# Fitting a nanobody to a galactitol-specific IIA protein

How does a binder cover exposed hydrocarbon without stranding the polar groups around it? That is the problem posed by the IIA component of a galactitol-specific phosphotransferase system from Lactobacillaceae, where greasy side chains mingle with charged ones. Every structure and outcome here is a computer prediction, not a laboratory measurement.

The target sequence: MFSKSLVNLNVCVNNADELFDFIGKDAHEKGFANENYVRGLKKREAQYPTGLIFSDIKLALPHVDSIYINKPFIYVAKNAFPLKWFQMGDSKEMEVNNFLFLGIKEPQKQVGLLSSIIASFQDKSFVDDFKKIDTSDVMVKLMINKFAQIAV

The starting nanobody: QVQLQESGGGLVQPGGSLRLSCAASGRISSLALGSWFRQAPGKEREFVATAVWSKDSTFYADSVQGRFTVSRDNAKNTVYLQMNSLKPEDTAVYYCAILQFLRSRGLYFYWGQGTQVTVSS

The predicted pose of the binder on its target:
Amino acid sequence: MFSKSLVNLNVCVNNADELFDFIGKDAHEKGFANENYVRGLKKREAQYPTGLIFSDIKLALPHVDSIYINKPFIYVAKNAFPLKWFQMGDSKEMEVNNFLFLGIKEPQKQVGLLSSIIASFQDKSFVDDFKKIDTSDVMVKLMINKFAQIAV
Amino acid sequence: QVQLQESGGGLVQPGGSLRLSCAASGRISSLALGSWFRQAPGKEREFVATAVWSKDSTFYADSVQGRFTVSRDNAKNTVYLQMNSLKPEDTAVYYCAILQFLRSRGLYFYWGQGTQVTVSS
């Protein structure tokens, strides 16, 4: 589920399409998603935006239909500056620079873990740690320590 | 399609209490989170409280911690917000939000229409 190869805290792109090209191609090249993944990300986000505003952080959760996913994963990304985005549910405009790309392969088995991950961004202590971490190794340890016991 | 029916808002004096309810109906699948947000005039919508559907885990904004309690009833697909020790600063439109997981389709977030809470003497 988590891997330091699926963390990039130094992304510097200008918009959602560039982000999806960059992160989506990387996840595909690493075998986590198939060759249609980038196209799927762009289509899904345009139709059903994934932006969320929490008390202490803004986050987007790009994801696709499970047919595009080879192995379940979570790809943690931070962009150097906020990108124009849209809120989940009502499509209101927002800005966001924190991303969890969700590799959902077996949806019914993953809902408990995904709920716990999303809810943890309401926890100020977790958010404070997440925000200050700037290395992939430390970020992976945070995520594993918090969520690995939920994975099955 | 999920439909959210909010109720329980109204006018109350400072120090008073209100209980909000939000019932979800329609195409319900694996519910993930039930949340409350609020928006005061001239301000951005802000998080209030979240209940995790599969567990007894709850989360609160600092401004309501200790005064508000979020809960849910899985059998009724309903989220509640008990608001105690209300202050004029709690005056806002309160929105229910439900995050659910649709099989093969991913995560979907639904907003209610909002219910007005007014705290004034």
């Amino acid at each position: 589920m988590f891997s330091k190869s699926l963390v990039n805290l130094n992304v510097c792109v200008n918009n959602a399409d560039e982000l999806f090209d960059f992160i989506g191609k990387d996840a595909h090249e690493k075998g986590f998603a198939n060759e249609n993944y980038v196209r799927g990300l762009k289509k899904r986000e345009a139709q059903y935006p994934t932006g969320l505003i929490f008390s202490d952080i803004k986050l987007a959760l790009p994801h696709v239909d499970s047919i595009y996913i080879n192995k379940p994963f979570i790809y943690v990304a931070k962009n150097a500056f906020p990108l124009k985005w849209f809120q989940m549910g009502d499509s209101k405009e927002m800005e966001v620079n924190n991303f969890l790309f969700l590799g959902i392969k077996e949806p019914q088995k993953q809902v408990g873990l995904l709920s716990s991950i999303i809810a943890s961004f309401q926890d100020k202590s977790f958010v404070d740690d997440f925000k200050k971490i700037d290395t992939s190794d430390v970020m992976v340890k945070l995520m594993i320590n918090k969520f690995a016991q939920i994975a099955v | 399609q999920v439909q959210l029916q909010e109720s329980g808002g109204g006018l109350v004096q400072p120090g008073g209490s209100l209980r909000l309810s939000c019932a979800a109906s329609g195409r319900i699948s694996s519910l993930a989170l039930g949340s409350w947000f609020r928006q005061a005039p001239g301000k951005e919508r802000e998080f209030v409280a979240t209940a995790v559907w599969s567990k007894d885990s709850t989360f609160y904004a600092d401004s309501v911690q200790g005064r508000f309690t979020v809960s849910r009833d899985n059998a009724k697909n309903t989220v509640y917000l008990q608001m105690n020790s209300l202050k004029p600063e709690d005056t806002a439109v309160y929105y229910c939000a439900i995050l659910q997981f649709l099989r093969s389709r991913g995560l979907y977030f639904y907003w209610g229409q909002g219910t007005q809470v007014t705290v004034s003497s």

Numbering runs sequentially along each chain, with no antibody scheme. Every swap is in the nanobody, and the parent is the best design so far.

## Arg103→Tyr and Leu107→Gln

Does the variant with Arg103→Tyr and Leu107→Gln show enhanced predicted affinity? No, greatly diminished. In the parent's CDR3, Arg103 grazes target Gln108, while Leu107 rests on target His63 and hydrogen-bonds through its backbone to that histidine and target Arg44. The variant finds no reliable pose, so contacts cannot assign blame.

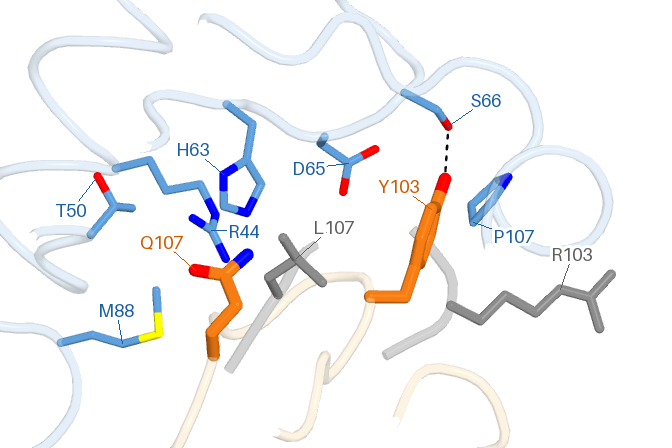
Leu107→Gln and Arg103→Tyr with target Arg44, His63 and Pro107; old side chains are gray, new ones orange and target residues blue. These views use one predicted model apiece and draw its polar contacts as dashes; the discussion ignores those that don't recur across predictions.

## Phe59→Lys, Gly106→Asn and Leu107→Phe

If we introduce Phe59→Lys, Gly106→Asn and Leu107→Phe, should we expect improvement? No, expect a decline. In CDR3, Asn106 hydrogen-bonds to target Arg44 and Phe107 reaches target Leu102, Ile104 and Leu114. But the pose shifts, and in CDR2 lysine loses the ring's hold on target Ala119, Gln122 and Asp123.

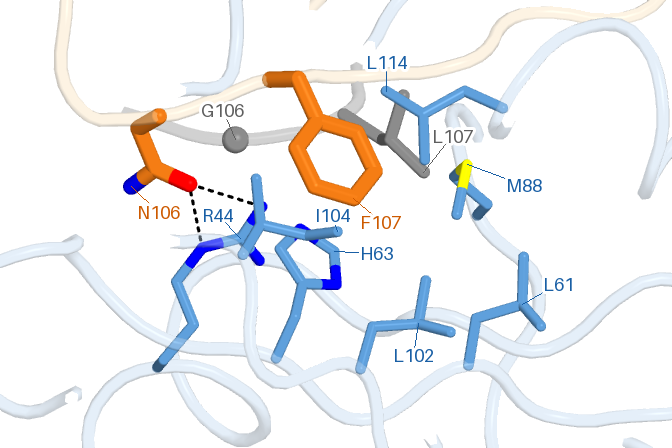
Leu107→Phe and Gly106→Asn with target Arg44, His63 and Leu114.

## Phe59→Tyr

Is predicted binding worse or better with Phe59→Tyr? Better, and this becomes the parent. The ring still lies on target Ala119 and Asp123, though no longer on Gln122. No new hydrogen bond appears, so the contacts leave the gain unexplained.

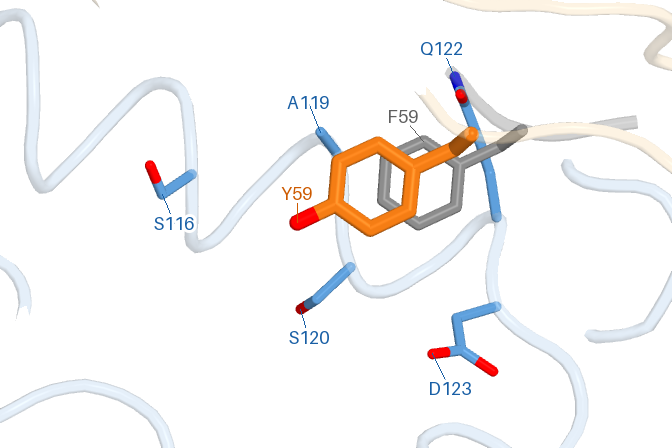
Phe59→Tyr with target Ala119, Gln122 and Asp123.

## Ala32→Ile, Val52→Ile and Phe109→Met

With Ala32→Ile, Val52→Ile and Phe109→Met, is the modelled binder tighter or looser? Tighter, and all three carry forward. Ile32 in CDR1 and Ile52 in CDR2 turn glancing touches into packing on target Ser115 and Ala119, respectively, plausibly filling gaps along that helix. Met109 in CDR3 keeps target Met88 but releases Leu52 and Gly89. The credit belongs to the set.

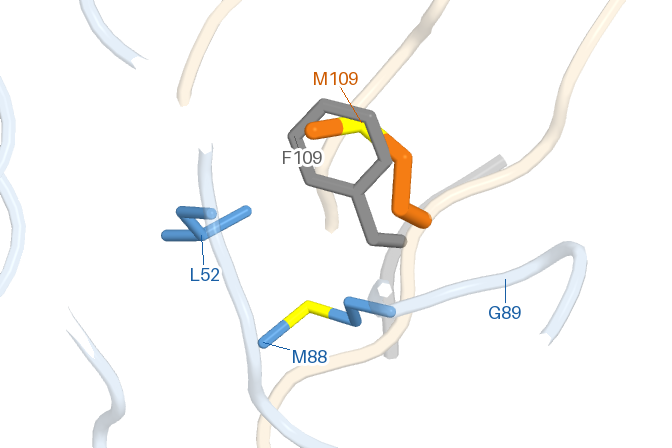
Phe109→Met with target Leu52, Met88 and Gly89.

## Ser35→Glu, Leu99→Tyr and Met109→Pro

Would dropping the variant with Ser35→Glu, Leu99→Tyr and Met109→Pro mean missing a better binder? No, predicted binding falls sharply. Glu35 in CDR1 hydrogen-bonds to target Gln122, and in CDR3 Tyr99 and Pro109 retain target Ile118 and Met88. Yet the pose moves, and framework Arg45 loses its bonds to target Gln87 and Asp90, perhaps outweighing the local gain.

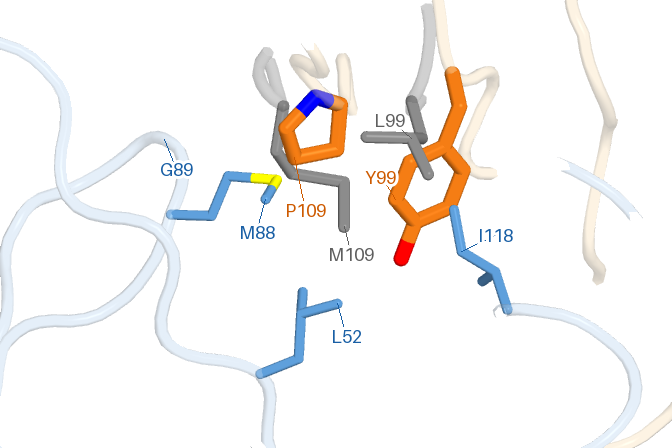
Met109→Pro and Leu99→Tyr with target Met88, Gly89 and Ile118.

## Ser57→Arg, Tyr59→Phe and Arg103→Glu

Where do Ser57→Arg, Tyr59→Phe and Arg103→Glu land in the predictions? On par, so the parent stays. Arg57 in CDR2 gains a salt bridge to target Asp123, Glu103 hydrogen-bonds to target Gln108, and Phe59 packs as tyrosine does. Exposed polar pairs may only repay the cost of shedding water.

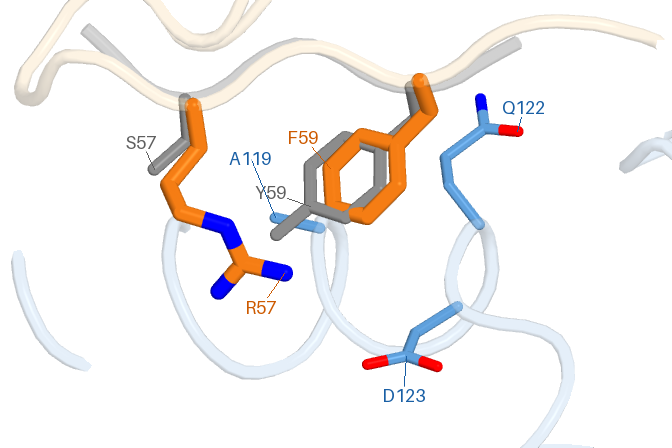
Tyr59→Phe and Ser57→Arg with target Ala119, Gln122 and Asp123.

## Phe101→Ala and Leu107→Phe

Do Phe101→Ala and Leu107→Phe enhance predicted affinity? No, they diminish it. Alanine strips away the CDR3 ring covering target Ile104 and Pro107. Phe107 touches additional target leucines but loses Ile118 and the backbone bond to His63. Either swap could be costly.

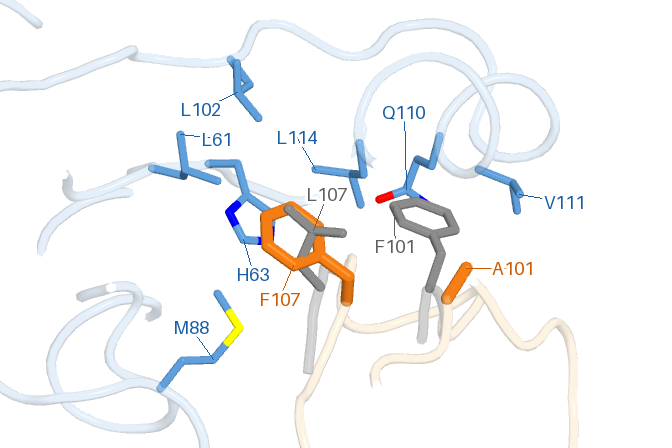
Leu107→Phe and Phe101→Ala with target His63, Val111 and Leu114.

## Leu99→Arg

Should we expect improvement from Leu99→Arg? No, expect a decline. Leucine packs against target Ile118, whereas arginine only brushes it and target Leu52, Phe54 and Gln122. A charge without a partner probably suits this greasy spot poorly.

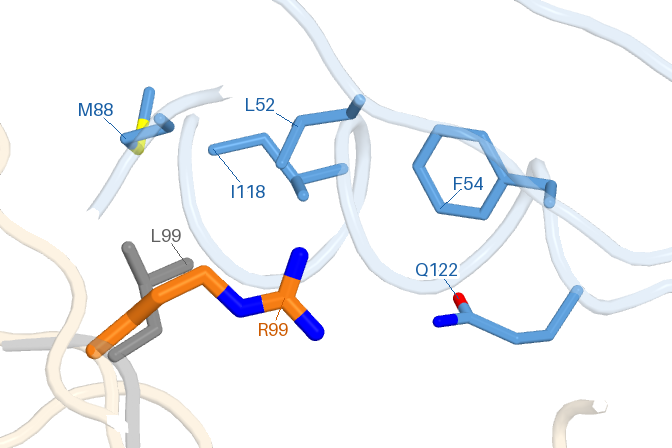
Leu99→Arg with target Leu52, Phe54, Ile118 and Gln122.

## Ile52→Phe, Arg103→Gln and Leu107→Tyr

Is modelled binding worse or better with Ile52→Phe, Arg103→Gln and Leu107→Tyr? Much worse. Phe52 adds target Ser115, and Gln103 settles on target Gln108. Tyr107, however, trades target Met88 and Ile118 for Ile104 and Leu114, while the binder's Leu99 also loses Ile118. Uncovering that residue may matter.

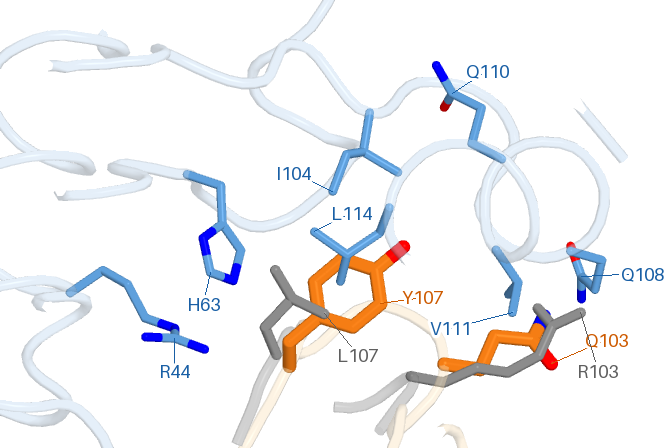
Leu107→Tyr and Arg103→Gln with target His63, Ile104, Gln108 and Leu114.

## Tyr59→Phe

Is Tyr59→Phe alone predicted to bind tighter or looser? Neither, so tyrosine stays. Both rings cover target Gln122 and Asp123, and phenylalanine adds Ala119. Despite its earlier advantage, the hydroxyl seems dispensable in this parent.

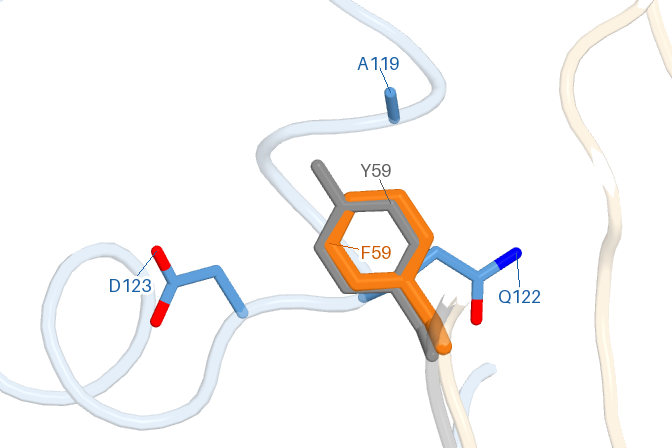
Tyr59→Phe with target Ala119, Gln122 and Asp123.

## Leu107→Trp

Would skipping Leu107→Trp mean missing a better binder? No, predicted binding drops steeply. Tryptophan reaches target Ile104 and Leu114 but forfeits Met88, Ile118 and the backbone bond to His63. The binder's Phe101 also loses target Ile104. This lone swap suggests that a large ring disturbs the seating of CDR3.

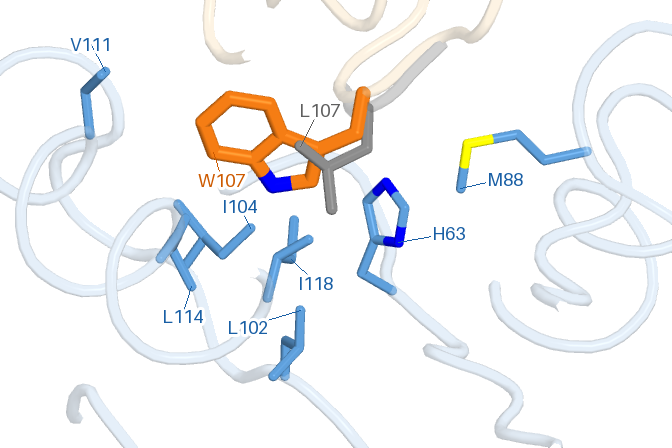
Leu107→Trp with target His63, Met88, Ile104, Leu114 and Ile118.

## Arg103→Glu and Tyr108→His

Where does the prediction place Arg103→Glu with Tyr108→His? Above the parent, so both carry forward. Glu103 packs on target Pro107 and Gln108, where arginine makes little contact. His108, also in CDR3, keeps target Tyr48 and adds a hydrogen bond to Arg44. Glu103 has already appeared in a neutral variant, but neither swap is isolated.

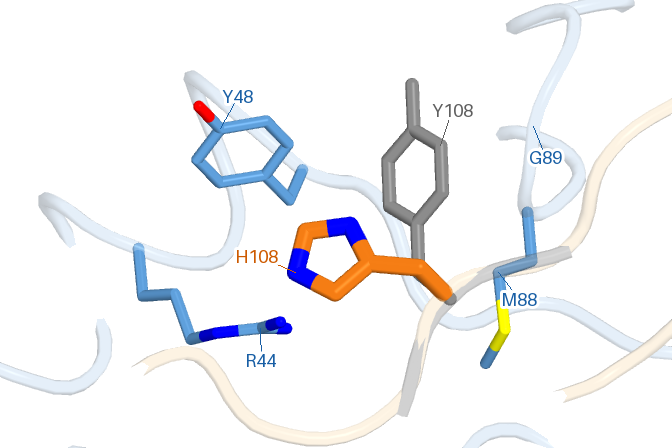
Tyr108→His with target Arg44 and Tyr48.

## Tyr59→Arg, Arg105→Ser and Leu107→Arg

Do Tyr59→Arg, Arg105→Ser and Leu107→Arg enhance predicted affinity? No, it is greatly diminished, and no dependable pose emerges. Charges replace two packing side chains, while serine replaces a CDR3 residue whose backbone binds target Arg44. Lost packing is a plausible cause.

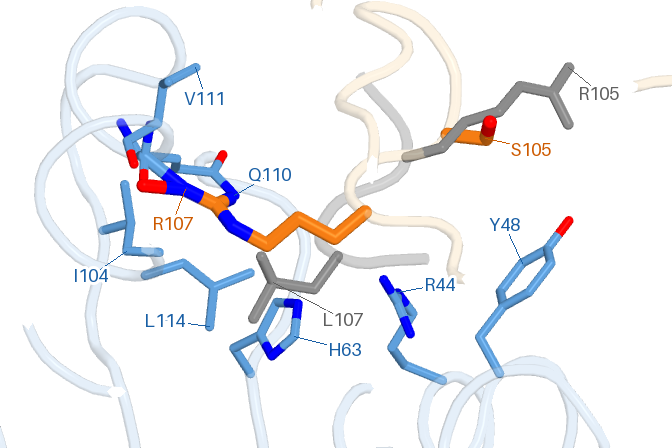
Leu107→Arg and Arg105→Ser with target Arg44, His63 and Leu114.

## Leu107→Asn

If we introduce Leu107→Asn, should we expect improvement? No, expect a large decline, with no trustworthy pose. Asparagine is roughly leucine's size but polar. Leucine nestles among target Leu61, His63, Met88 and Ile118, so the site apparently demands hydrocarbon as well as fit.

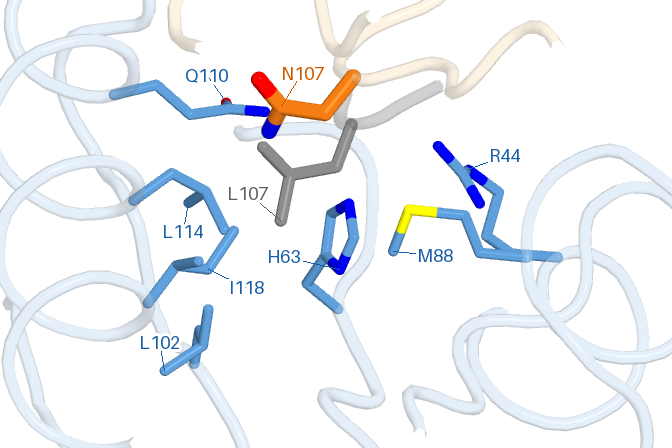
Leu107→Asn with target His63, Met88 and Ile118.

## Thr50→Met, Tyr59→Asn and Leu107→Trp

Is predicted binding worse or better with Thr50→Met, Tyr59→Asn and Leu107→Trp? Far worse. Met50 in CDR2 reaches target Ile118 but gives up threonine's hydrogen bond to Gln122, and Asn59 loses target Asp123. Trp107 packs widely yet loses its backbone bonds to target Arg44 and His63, echoing its poor showing alone.

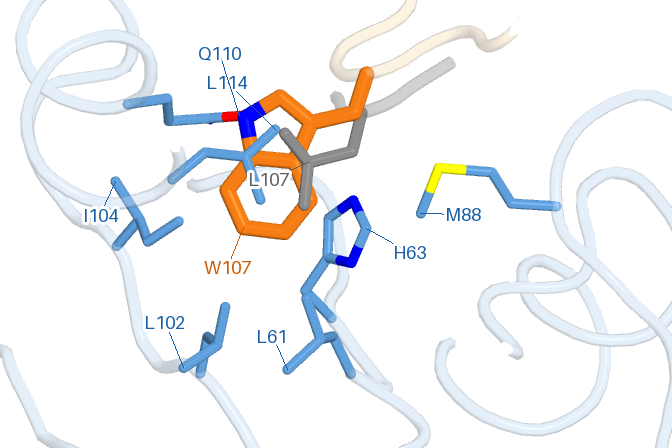
Leu107→Trp with target Leu61, His63, Met88 and Leu114.

## Leu33→Ser, Lys55→Ser and Tyr59→Phe

With Leu33→Ser, Lys55→Ser and Tyr59→Phe, is the modelled binder tighter or looser? Tighter, making this the parent. Position 33 in CDR1 still only skims target Ile118, position 55 in CDR2 still lacks a steady partner, and Phe59 adds target Ala119. Elsewhere, the binder's Ile32, Phe37 and Phe47 gain target Leu114, Ile53 and Phe54, respectively. Since Tyr59→Phe alone was neutral earlier, the serines may help indirectly.

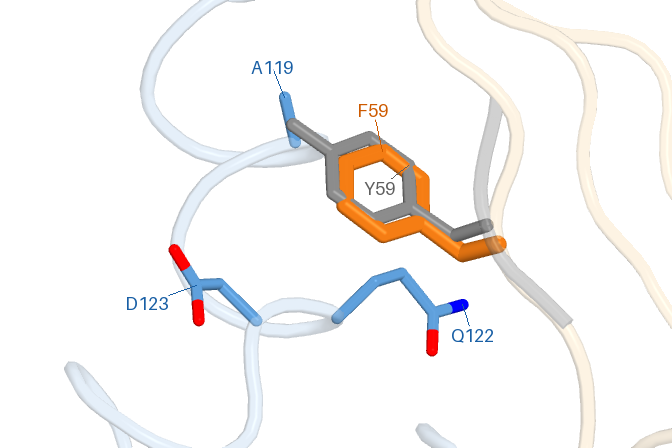
Tyr59→Phe with target Ala119, Gln122 and Asp123.

## Ile32→Ala, Ile52→Val and His108→Tyr

Would passing over Ile32→Ala, Ile52→Val and His108→Tyr mean missing a better binder? No, predicted binding is much weaker. Ala32 loses target Leu114 and Ile118, and Val52 scarcely reaches target Ala119, while Tyr108 keeps target Tyr48 and adds Gly89. These reversions support the idea that the isoleucines fill useful space, without isolating either.

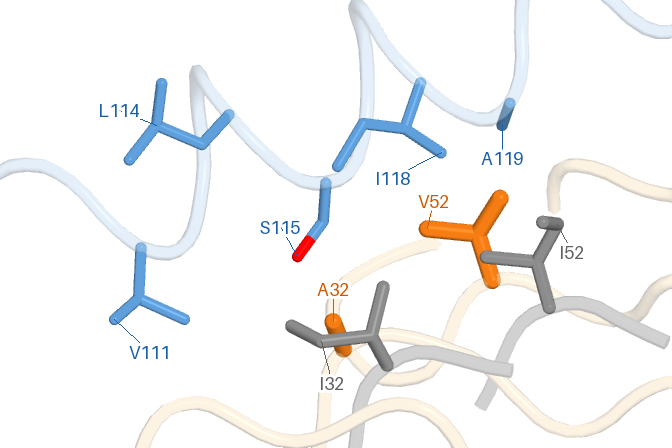
Ile32→Ala and Ile52→Val with target Leu114, Ser115, Ile118 and Ala119.

## Thr50→Leu, Phe101→Met and Met109→Asn

Where do Thr50→Leu, Phe101→Met and Met109→Asn land in the predictions? On par, so the parent stays. Leu50 exchanges the hydrogen bond to target Gln122 for packing on it and Ile118. Met101 trades target Ile104 for Val111, and Asn109 hydrogen-bonds to the backbone of target Met88. Gains and losses may cancel.

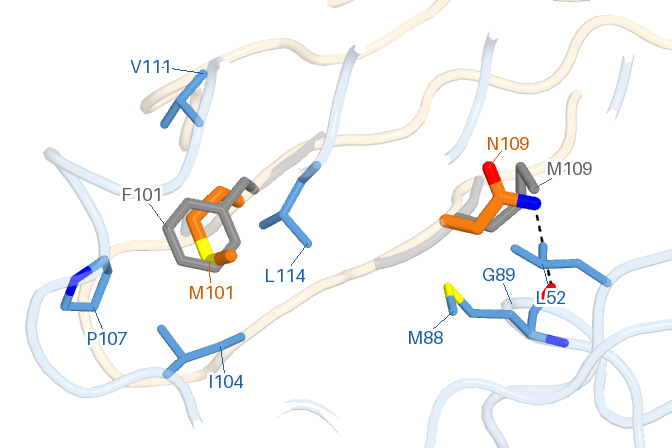
Phe101→Met and Met109→Asn with target Met88, Pro107, Val111 and Leu114.

## What this target wants

The best design carries Ala32→Ile, Leu33→Ser, Val52→Ile, Lys55→Ser, Arg103→Glu, Tyr108→His and Phe109→Met. It is predicted to bind far better than the starting nanobody, with a confidently modelled interface.

Its sequence: QVQLQESGGGLVQPGGSLRLSCAASGRISSLISGSWFRQAPGKEREFVATAIWSSDSTFYADSVQGRFTVSRDNAKNTVYLQMNSLKPEDTAVYYCAILQFLESRGLHMYWGQGTQVTVSS

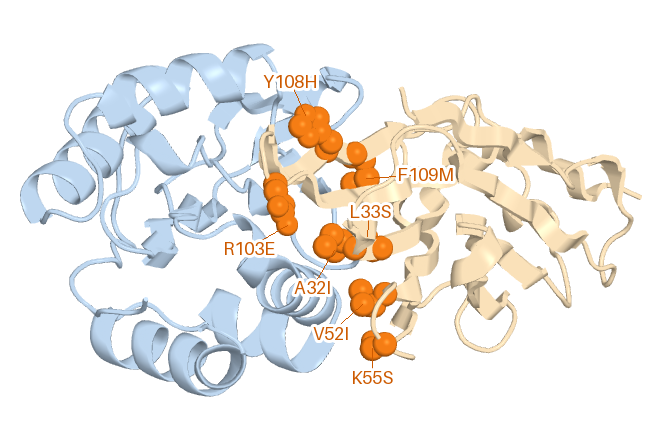
The final complex, with the target pale blue, the binder pale orange and side chains that differ from the start as orange spheres.

Above all, the predictions favor leucine at binder position 107, packed against target His63 and Met88, with its backbone bonded to Arg44 and His63. Every variant replacing it fares worse, whether the newcomer is polar, charged or aromatic.

Along the target helix from Leu114 to Gln122, they favor nonpolar cover from the binder's Ile32, Ile52 and Leu99, with either phenylalanine or tyrosine at 59. Binder position 101 seems to need a sizeable hydrophobic side chain over target Pro107. Glu103 with His108 suits the polar edges, and serines serve at 33 and 55. In the framework, Arg45 pairs with target Asp90, Trp111 rests on target Gly89 and Asp90, and Phe37 and Phe47 cover target Ile53 and Phe54.

The predictions argue against a charge at binder position 99, extra bulk or polarity at 107, and trusting a new contact that comes at the expense of the existing fit.